# A minibinder on the surface of a Nostocaceae Nudix hydrolase domain

The surface covered by this binder was made largely of loops, with neighbouring strands and short helical stretches, and it mixed aromatic side chains with charged and polar ones. The target was a Nudix hydrolase domain-containing protein from Nostocaceae, and the binder was a helical chain of 65 residues.

Target sequence: MSTQPIIKKAIAYVTNKDELMVFTHTDFPDAGVQVPAGTVEESEEPSEAVLREVYEESGVKGVCIIELLGIYQYNMTPYRNEIQERYVYHLELTQSTPSTWRHWEIHSSTSKNPIAFDFYWVKLDSSNVALAGGQGYFLSKLVRKIKNSGSSTNA

Starting binder: SLKERAWAYVRRAMERPEYRKNGSYRSLDRLVAEFLESQGLTAGGLSAAELRMIQKIAQVAMFQR

Every structure and outcome here was computed, and none came from a binding measurement. Each mutant was made from the best design so far and ranked against it, and its substitutions were carried forward only where stated. All substitutions were in the binder.

## Helices 3 and 4 of the binder

The first mutant carried M62Q in helix 4. The starting design could not be placed reliably on the target, so the methionine had no known partners. Predicted binding weakened relative to the start. The mutant could not be placed either, leaving no contacts to explain the result.

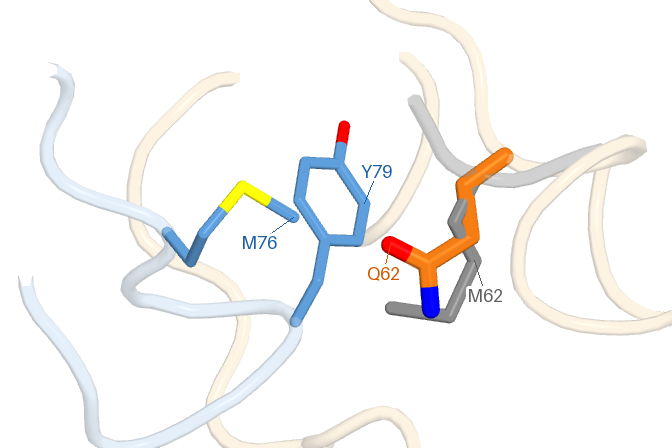
M62Q near target M76 and Y79, with the old binder laid onto the new pose, the old side chain gray, the new one orange and target residues blue. Here and below, any dashes link polar atoms that lie close in one sampled model; the discussion ignores those that don't recur across predictions.

Q59R put a positive charge on helix 4, replacing a glutamine whose contacts were likewise unknown. Judged against the start, the mutant's modelled hold on the target was looser. Its position remained uncertain, and so did the cause.

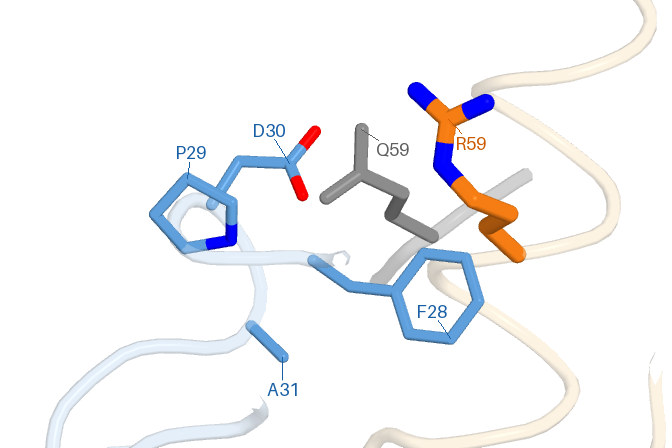
Q59R beside target F28, P29, D30 and A31.

R26E reversed a charge on helix 3, while V60I enlarged a hydrophobic side chain on helix 4; neither old residue had assignable contacts. Against the start, the pair was predicted to make a better binder, and both were carried forward. The complex now had a credible pose, with binder E26 hydrogen-bonded to target N113 and binder I60 resting against target Y79. Either the new hydrogen bond or the added nonpolar surface could have helped, but their effects were not separated.

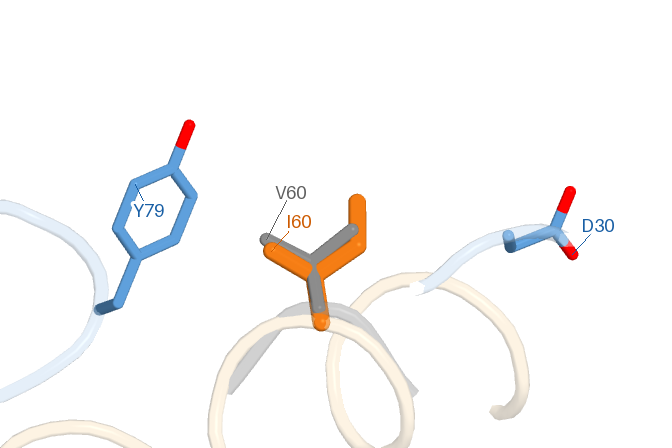
V60I with target D30 and Y79.

## Helix 1 beside target Y79 and R80

M14E replaced a methionine that lay against target R80. The mutant was predicted to be a far worse binder than the best design so far, and it had no dependable pose. Although glutamate can pair with arginine, this site probably suited a flexible, nonpolar side chain lying along the arginine.

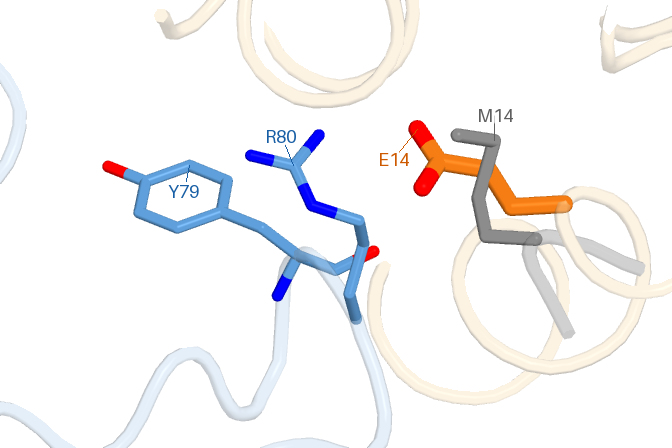
M14E with target Y79 and R80.

V10R changed a valine that only grazed target Y79. The substitution sharply decreased the binder's computed affinity, and its placement became uncertain. So slight a contact hardly explains the loss; a long, charged residue may have disrupted the binder's own helix packing.

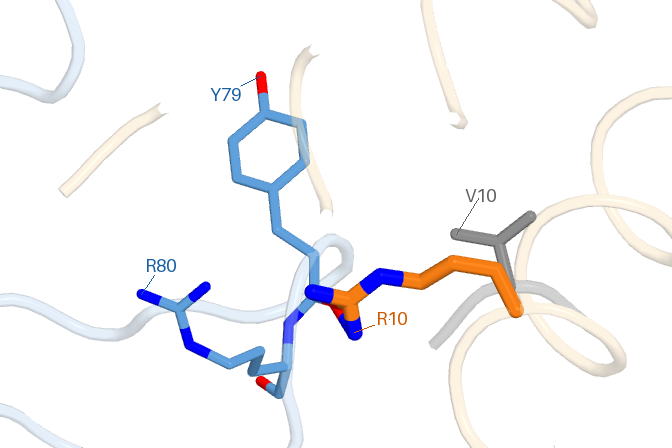
V10R near target Y79 and R80.

## The target's F28 patch and the binder's C terminus

Q59M exchanged a glutamine resting on target F28 for a nonpolar residue of similar length. With this substitution, the predicted interaction was undermined, and no reliable pose remained. An aromatic neighbour was apparently not reason enough to remove the polar group.

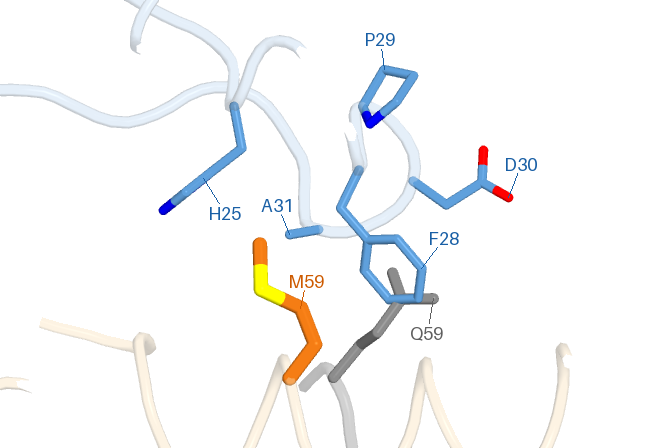
Q59M among target H25, F28, P29, D30 and A31.

N22S altered a loop residue that brushed target S109, and F63W enlarged a ring nestled against target H25, F28 and I115. The backbone of binder F63 also hydrogen-bonded to target Q34. Predicted binding weakened greatly relative to the best design so far, and the binder could no longer be placed. Tryptophan may have been too large for the patch, though N22S could have contributed.

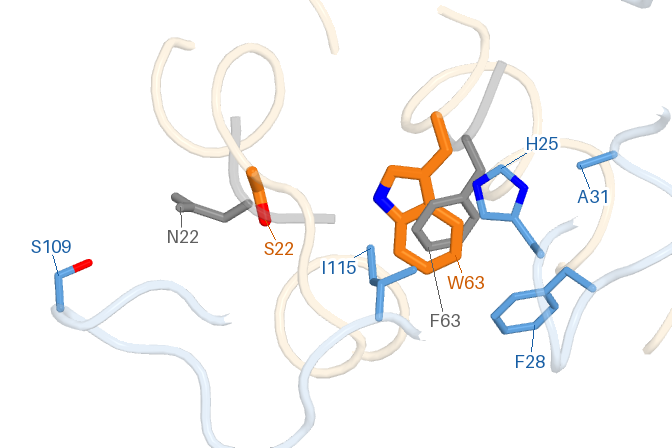
F63W and N22S with target H25, F28, A31, S109 and I115.

E15L removed a glutamate hydrogen-bonded to target N81. It came with Q64W, at a glutamine that touched target A31 and A132 and hydrogen-bonded to the A31 backbone and, through its own backbone, to target R80. Judged against the best design so far, the modelled hold was about as firm.

Binder W64 kept those interactions and reached target M76, Y79 and G133, and binder R65 met target F23, while binder L15 scarcely reached N81. Gains and losses may have cancelled, or neither may have mattered much.

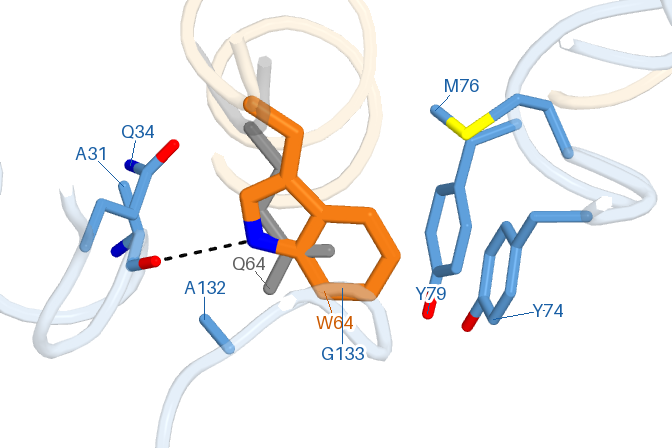
Q64W with target A31, M76, Y79, A132 and G133.

E26N changed the partner of target N113, and R65W replaced the terminal arginine. That arginine formed salt bridges with target E57 and E105, lay against target F117, and made backbone hydrogen bonds to target K9, Q34 and Q84. Against the best design so far, the pair was predicted to leave a poorer binder. No trustworthy pose emerged. Losing the positive charge beside the target's glutamates was a plausible cause, but E26N could not be excluded.

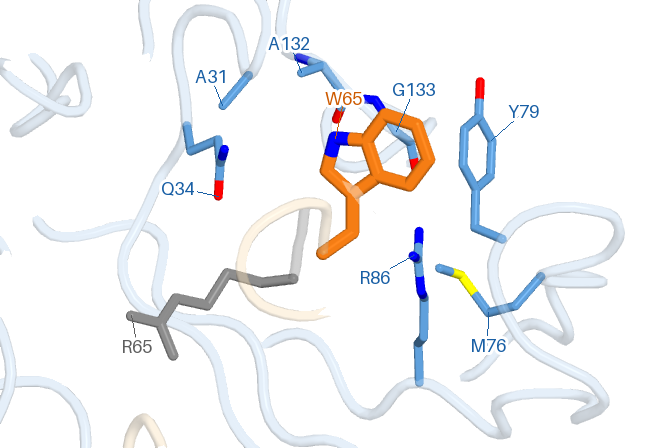
R65W with target Q34, M76, Y79, R86 and A132.

Y25R replaced a helix 3 tyrosine that hydrogen-bonded to target D27 and spread across target D27, F28, N113 and I115. The mutant was predicted to be a far better binder than the best design so far, and Y25R was carried forward.

Binder R25 kept only the F28 contact. Elsewhere, binder E15 lost its hold on target N81, and binder R20 settled against target R80, despite the like charges of that residue and nearby target K9. These contacts did not readily explain the gain, although arginine may have suited the negative charge around target D27 and D30.

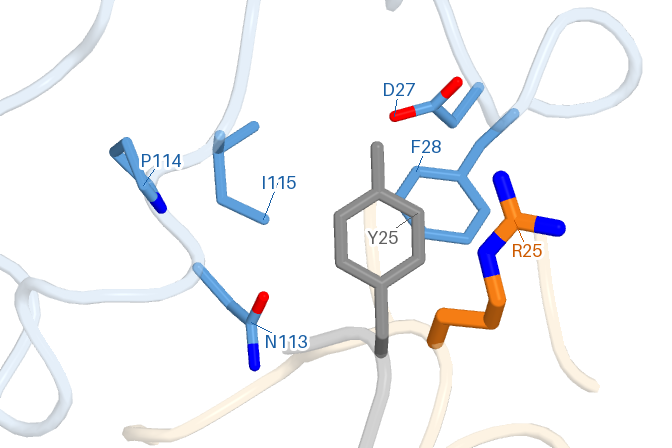
Y25R with target D27, F28, N113, P114 and I115.

## The end of helix 4, between target F28 and Y79

I60R put a charge in place of the isoleucine lying on target Y79. The change decreased the binder's expected affinity. Binder R60 still met Y79 and also reached target A31, but binder Q64 lost its A31 contacts in favor of target Q34 and M76, and binder W7 left Y79. The longer side chain probably displaced useful neighbours.

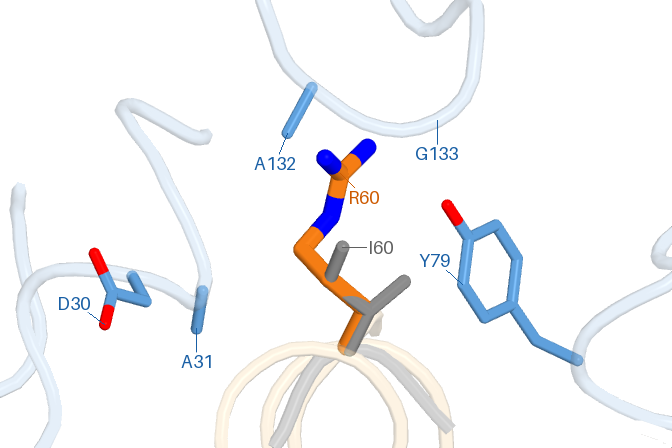
I60R with target D30, A31, Y79, A132 and G133.

Q64R lengthened the residue that contacted target A31, A132 and R80. Owing to this substitution, the modelled interaction was undermined. Binder R64 retained those partners and added a hydrogen bond to target Y79, and further hydrogen bonds appeared nearby, but binder I57 and A61 both came away from Y79. The new polar contacts may not have repaid the lost packing in this design.

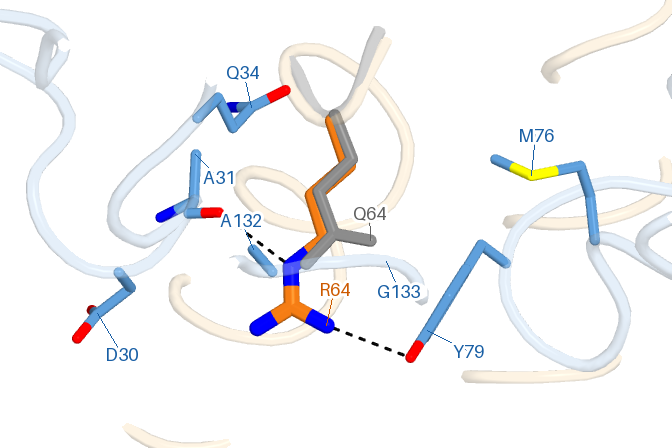
Q64R with target A31, Q34, M76, Y79 and A132.

A61R replaced an alanine that sat against target Y79 and bonded through its backbone to target R80, while Q64N shortened the side chain reaching target A31 and A132. Predicted binding fell far below that of the best design so far, with no convincing pose. Crowding at position 61 or insufficient reach at 64 could have been responsible.

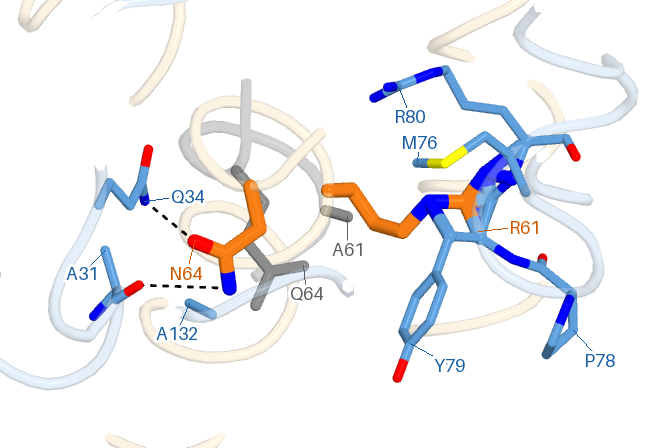
A61R and Q64N with target A31, Q34, Y79, R80 and A132.

F63V removed the ring that then touched target H25 and F28, at a position whose backbone bonded to target Q34. The mutant was computed to be a far worse binder than the best design so far. Valine still touched both rings, but the Q34 bond disappeared. Binder R20 also lost its packing with target R80, binder I57 left target Y79, and binder Q59 lost a hydrogen bond to the target D30 backbone. Phenylalanine probably had the size and shape to seat the whole helix end.

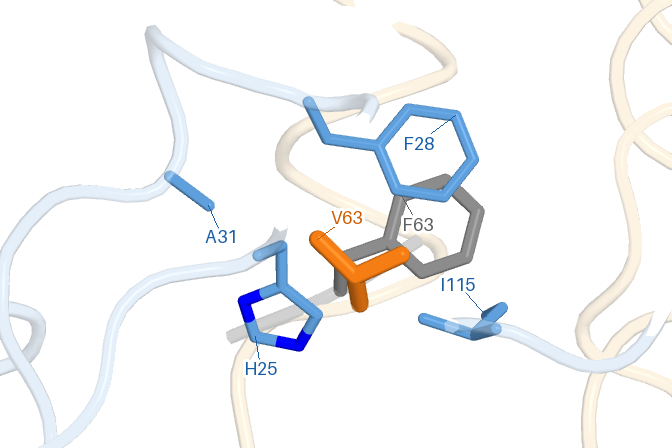
F63V with target H25, F28, A31 and I115.

## The target's P78–N81 loop and D27–A31 segment

W7H placed a smaller, more polar ring on helix 1, where tryptophan had rested on target P78 and Y79. Against the best design so far, it was predicted to give a better binder, and it was carried forward. Histidine kept both partners, while binder R65 gained contact with target A37 and a backbone hydrogen bond to target R80. The compact ring may have let the C terminus settle more closely.

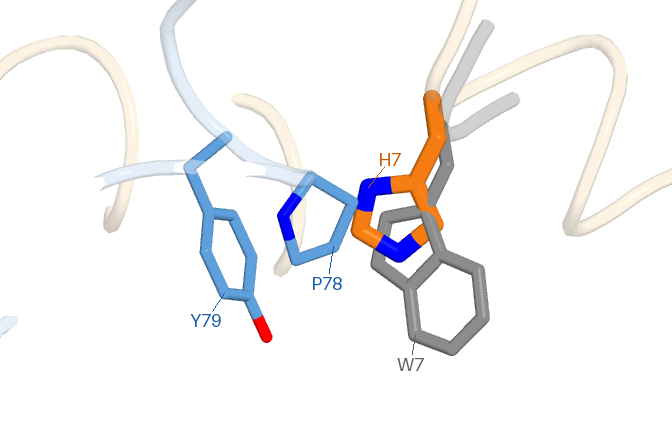
W7H with target P78 and Y79.

H7I and I60N changed two residues that both lay against target Y79, with the histidine also touching target P78. The mutant was predicted to bind far worse than the best design so far. Binder I7 retained only P78, whereas binder N60 still touched Y79 and hydrogen-bonded to it. Contacts around target D30 rearranged, and binder R25 lost a hydrogen bond to the target D27 backbone. Y79 seemed to prefer a ring at 7 and a nonpolar residue at 60, though neither substitution was tested alone.

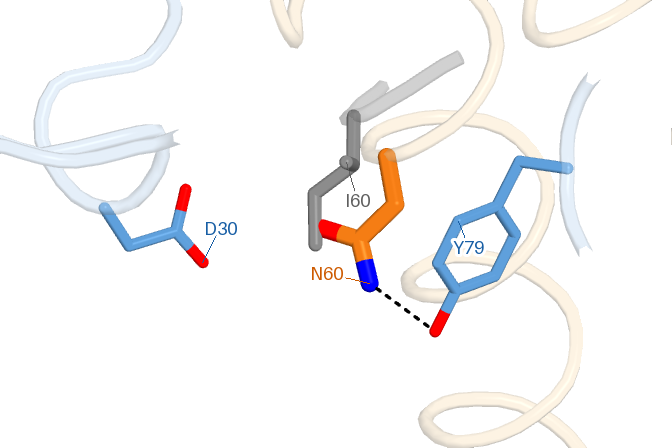
I60N with target D30 and Y79.

E15D shortened a glutamate that by now only skimmed target N81. The change left the binder's computed affinity about the same. Aspartate made no persistent target contact, consistent with a peripheral position that contributed little.

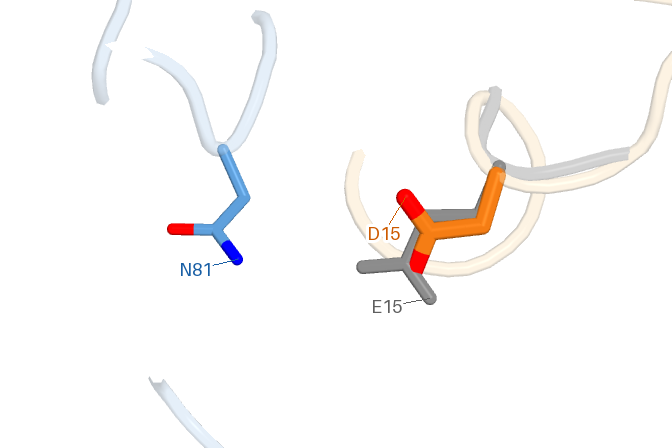
E15D near target N81.

Q59T shortened a glutamine that touched target F28 and D30 and bonded to the D30 backbone. It was paired with Q64R, at the residue contacting target A31, A132 and R80. With both substitutions, the predicted interaction was essentially undisturbed.

Binder T59 kept the packing without the hydrogen bond, binder R64 kept the glutamine's contacts, and binder R11 gained packing against target P78. Since Q64R alone had ranked worse, either threonine or the intervening W7H may have offset its cost.

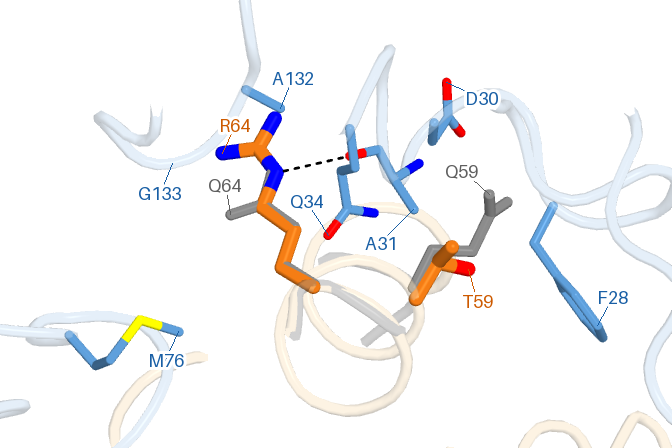
Q59T and Q64R with target F28, D30, A31, Q34 and A132.

R25W replaced the arginine that lay on target F28 and bonded to the target D27 backbone, and A61L enlarged the alanine beside target Y79 and R80. Predicted binding weakened greatly relative to the best design so far, and the pose became unreliable. Both mutants that enlarged position 61 fared badly, suggesting limited room, but each carried another substitution, here one that removed a favorable arginine.

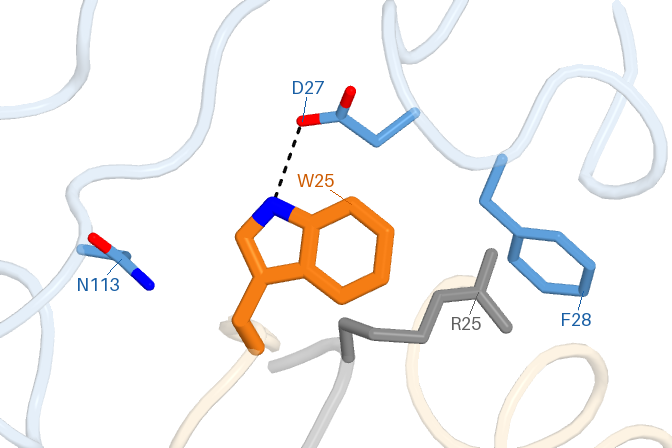
R25W with target D27, F28 and N113.

## The whole interface

The highest-ranked design carried W7H, Y25R, R26E and V60I. It was predicted to bind far better than the start, and its interface was modelled with confidence.

Final binder: SLKERAHAYVRRAMERPEYRKNGSRESLDRLVAEFLESQGLTAGGLSAAELRMIQKIAQIAMFQR

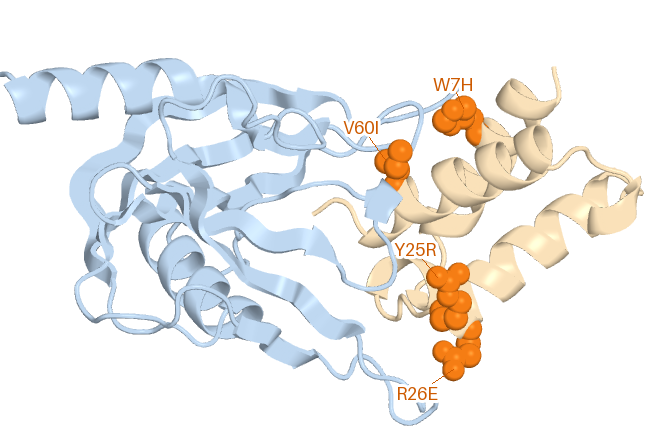
The final complex, with the target pale blue, the binder pale orange and side chains that differ from the start shown as orange spheres.

## What this target wanted from a binder

The predictions favored close packing around target Y79 and F28. On the Y79 side, that meant a compact ring at binder position 7, isoleucine at 60 and probably a small residue at 61, with binder M14 lying along target R80. On the F28 side, it meant phenylalanine at binder position 63, arginine at 25 near target D27, and an uncharged polar residue at 59. Glutamate at 26 entered together with I60, so its own value remained unknown.

The binder's C terminus supplied a network of polar contacts. Binder Q64 bonded to target A31 and R80, while binder R65 formed a salt bridge with target E57 and backbone hydrogen bonds to target Q34, R80 and Q84. Position 64 accepted larger residues in some combinations, and position 15 appeared tolerant, but neither offered a gain.

The predictions disfavored arginine at binder positions 10, 59 and 60, glutamate at 14, methionine at 59, glutamine at 62 and valine at 63. Paired substitutions also argued, less directly, against enlarging 61 or 63 and against replacing the terminal arginine. Overall, the models favored side chains that preserved their neighbours' packing over those that merely added contacts of their own.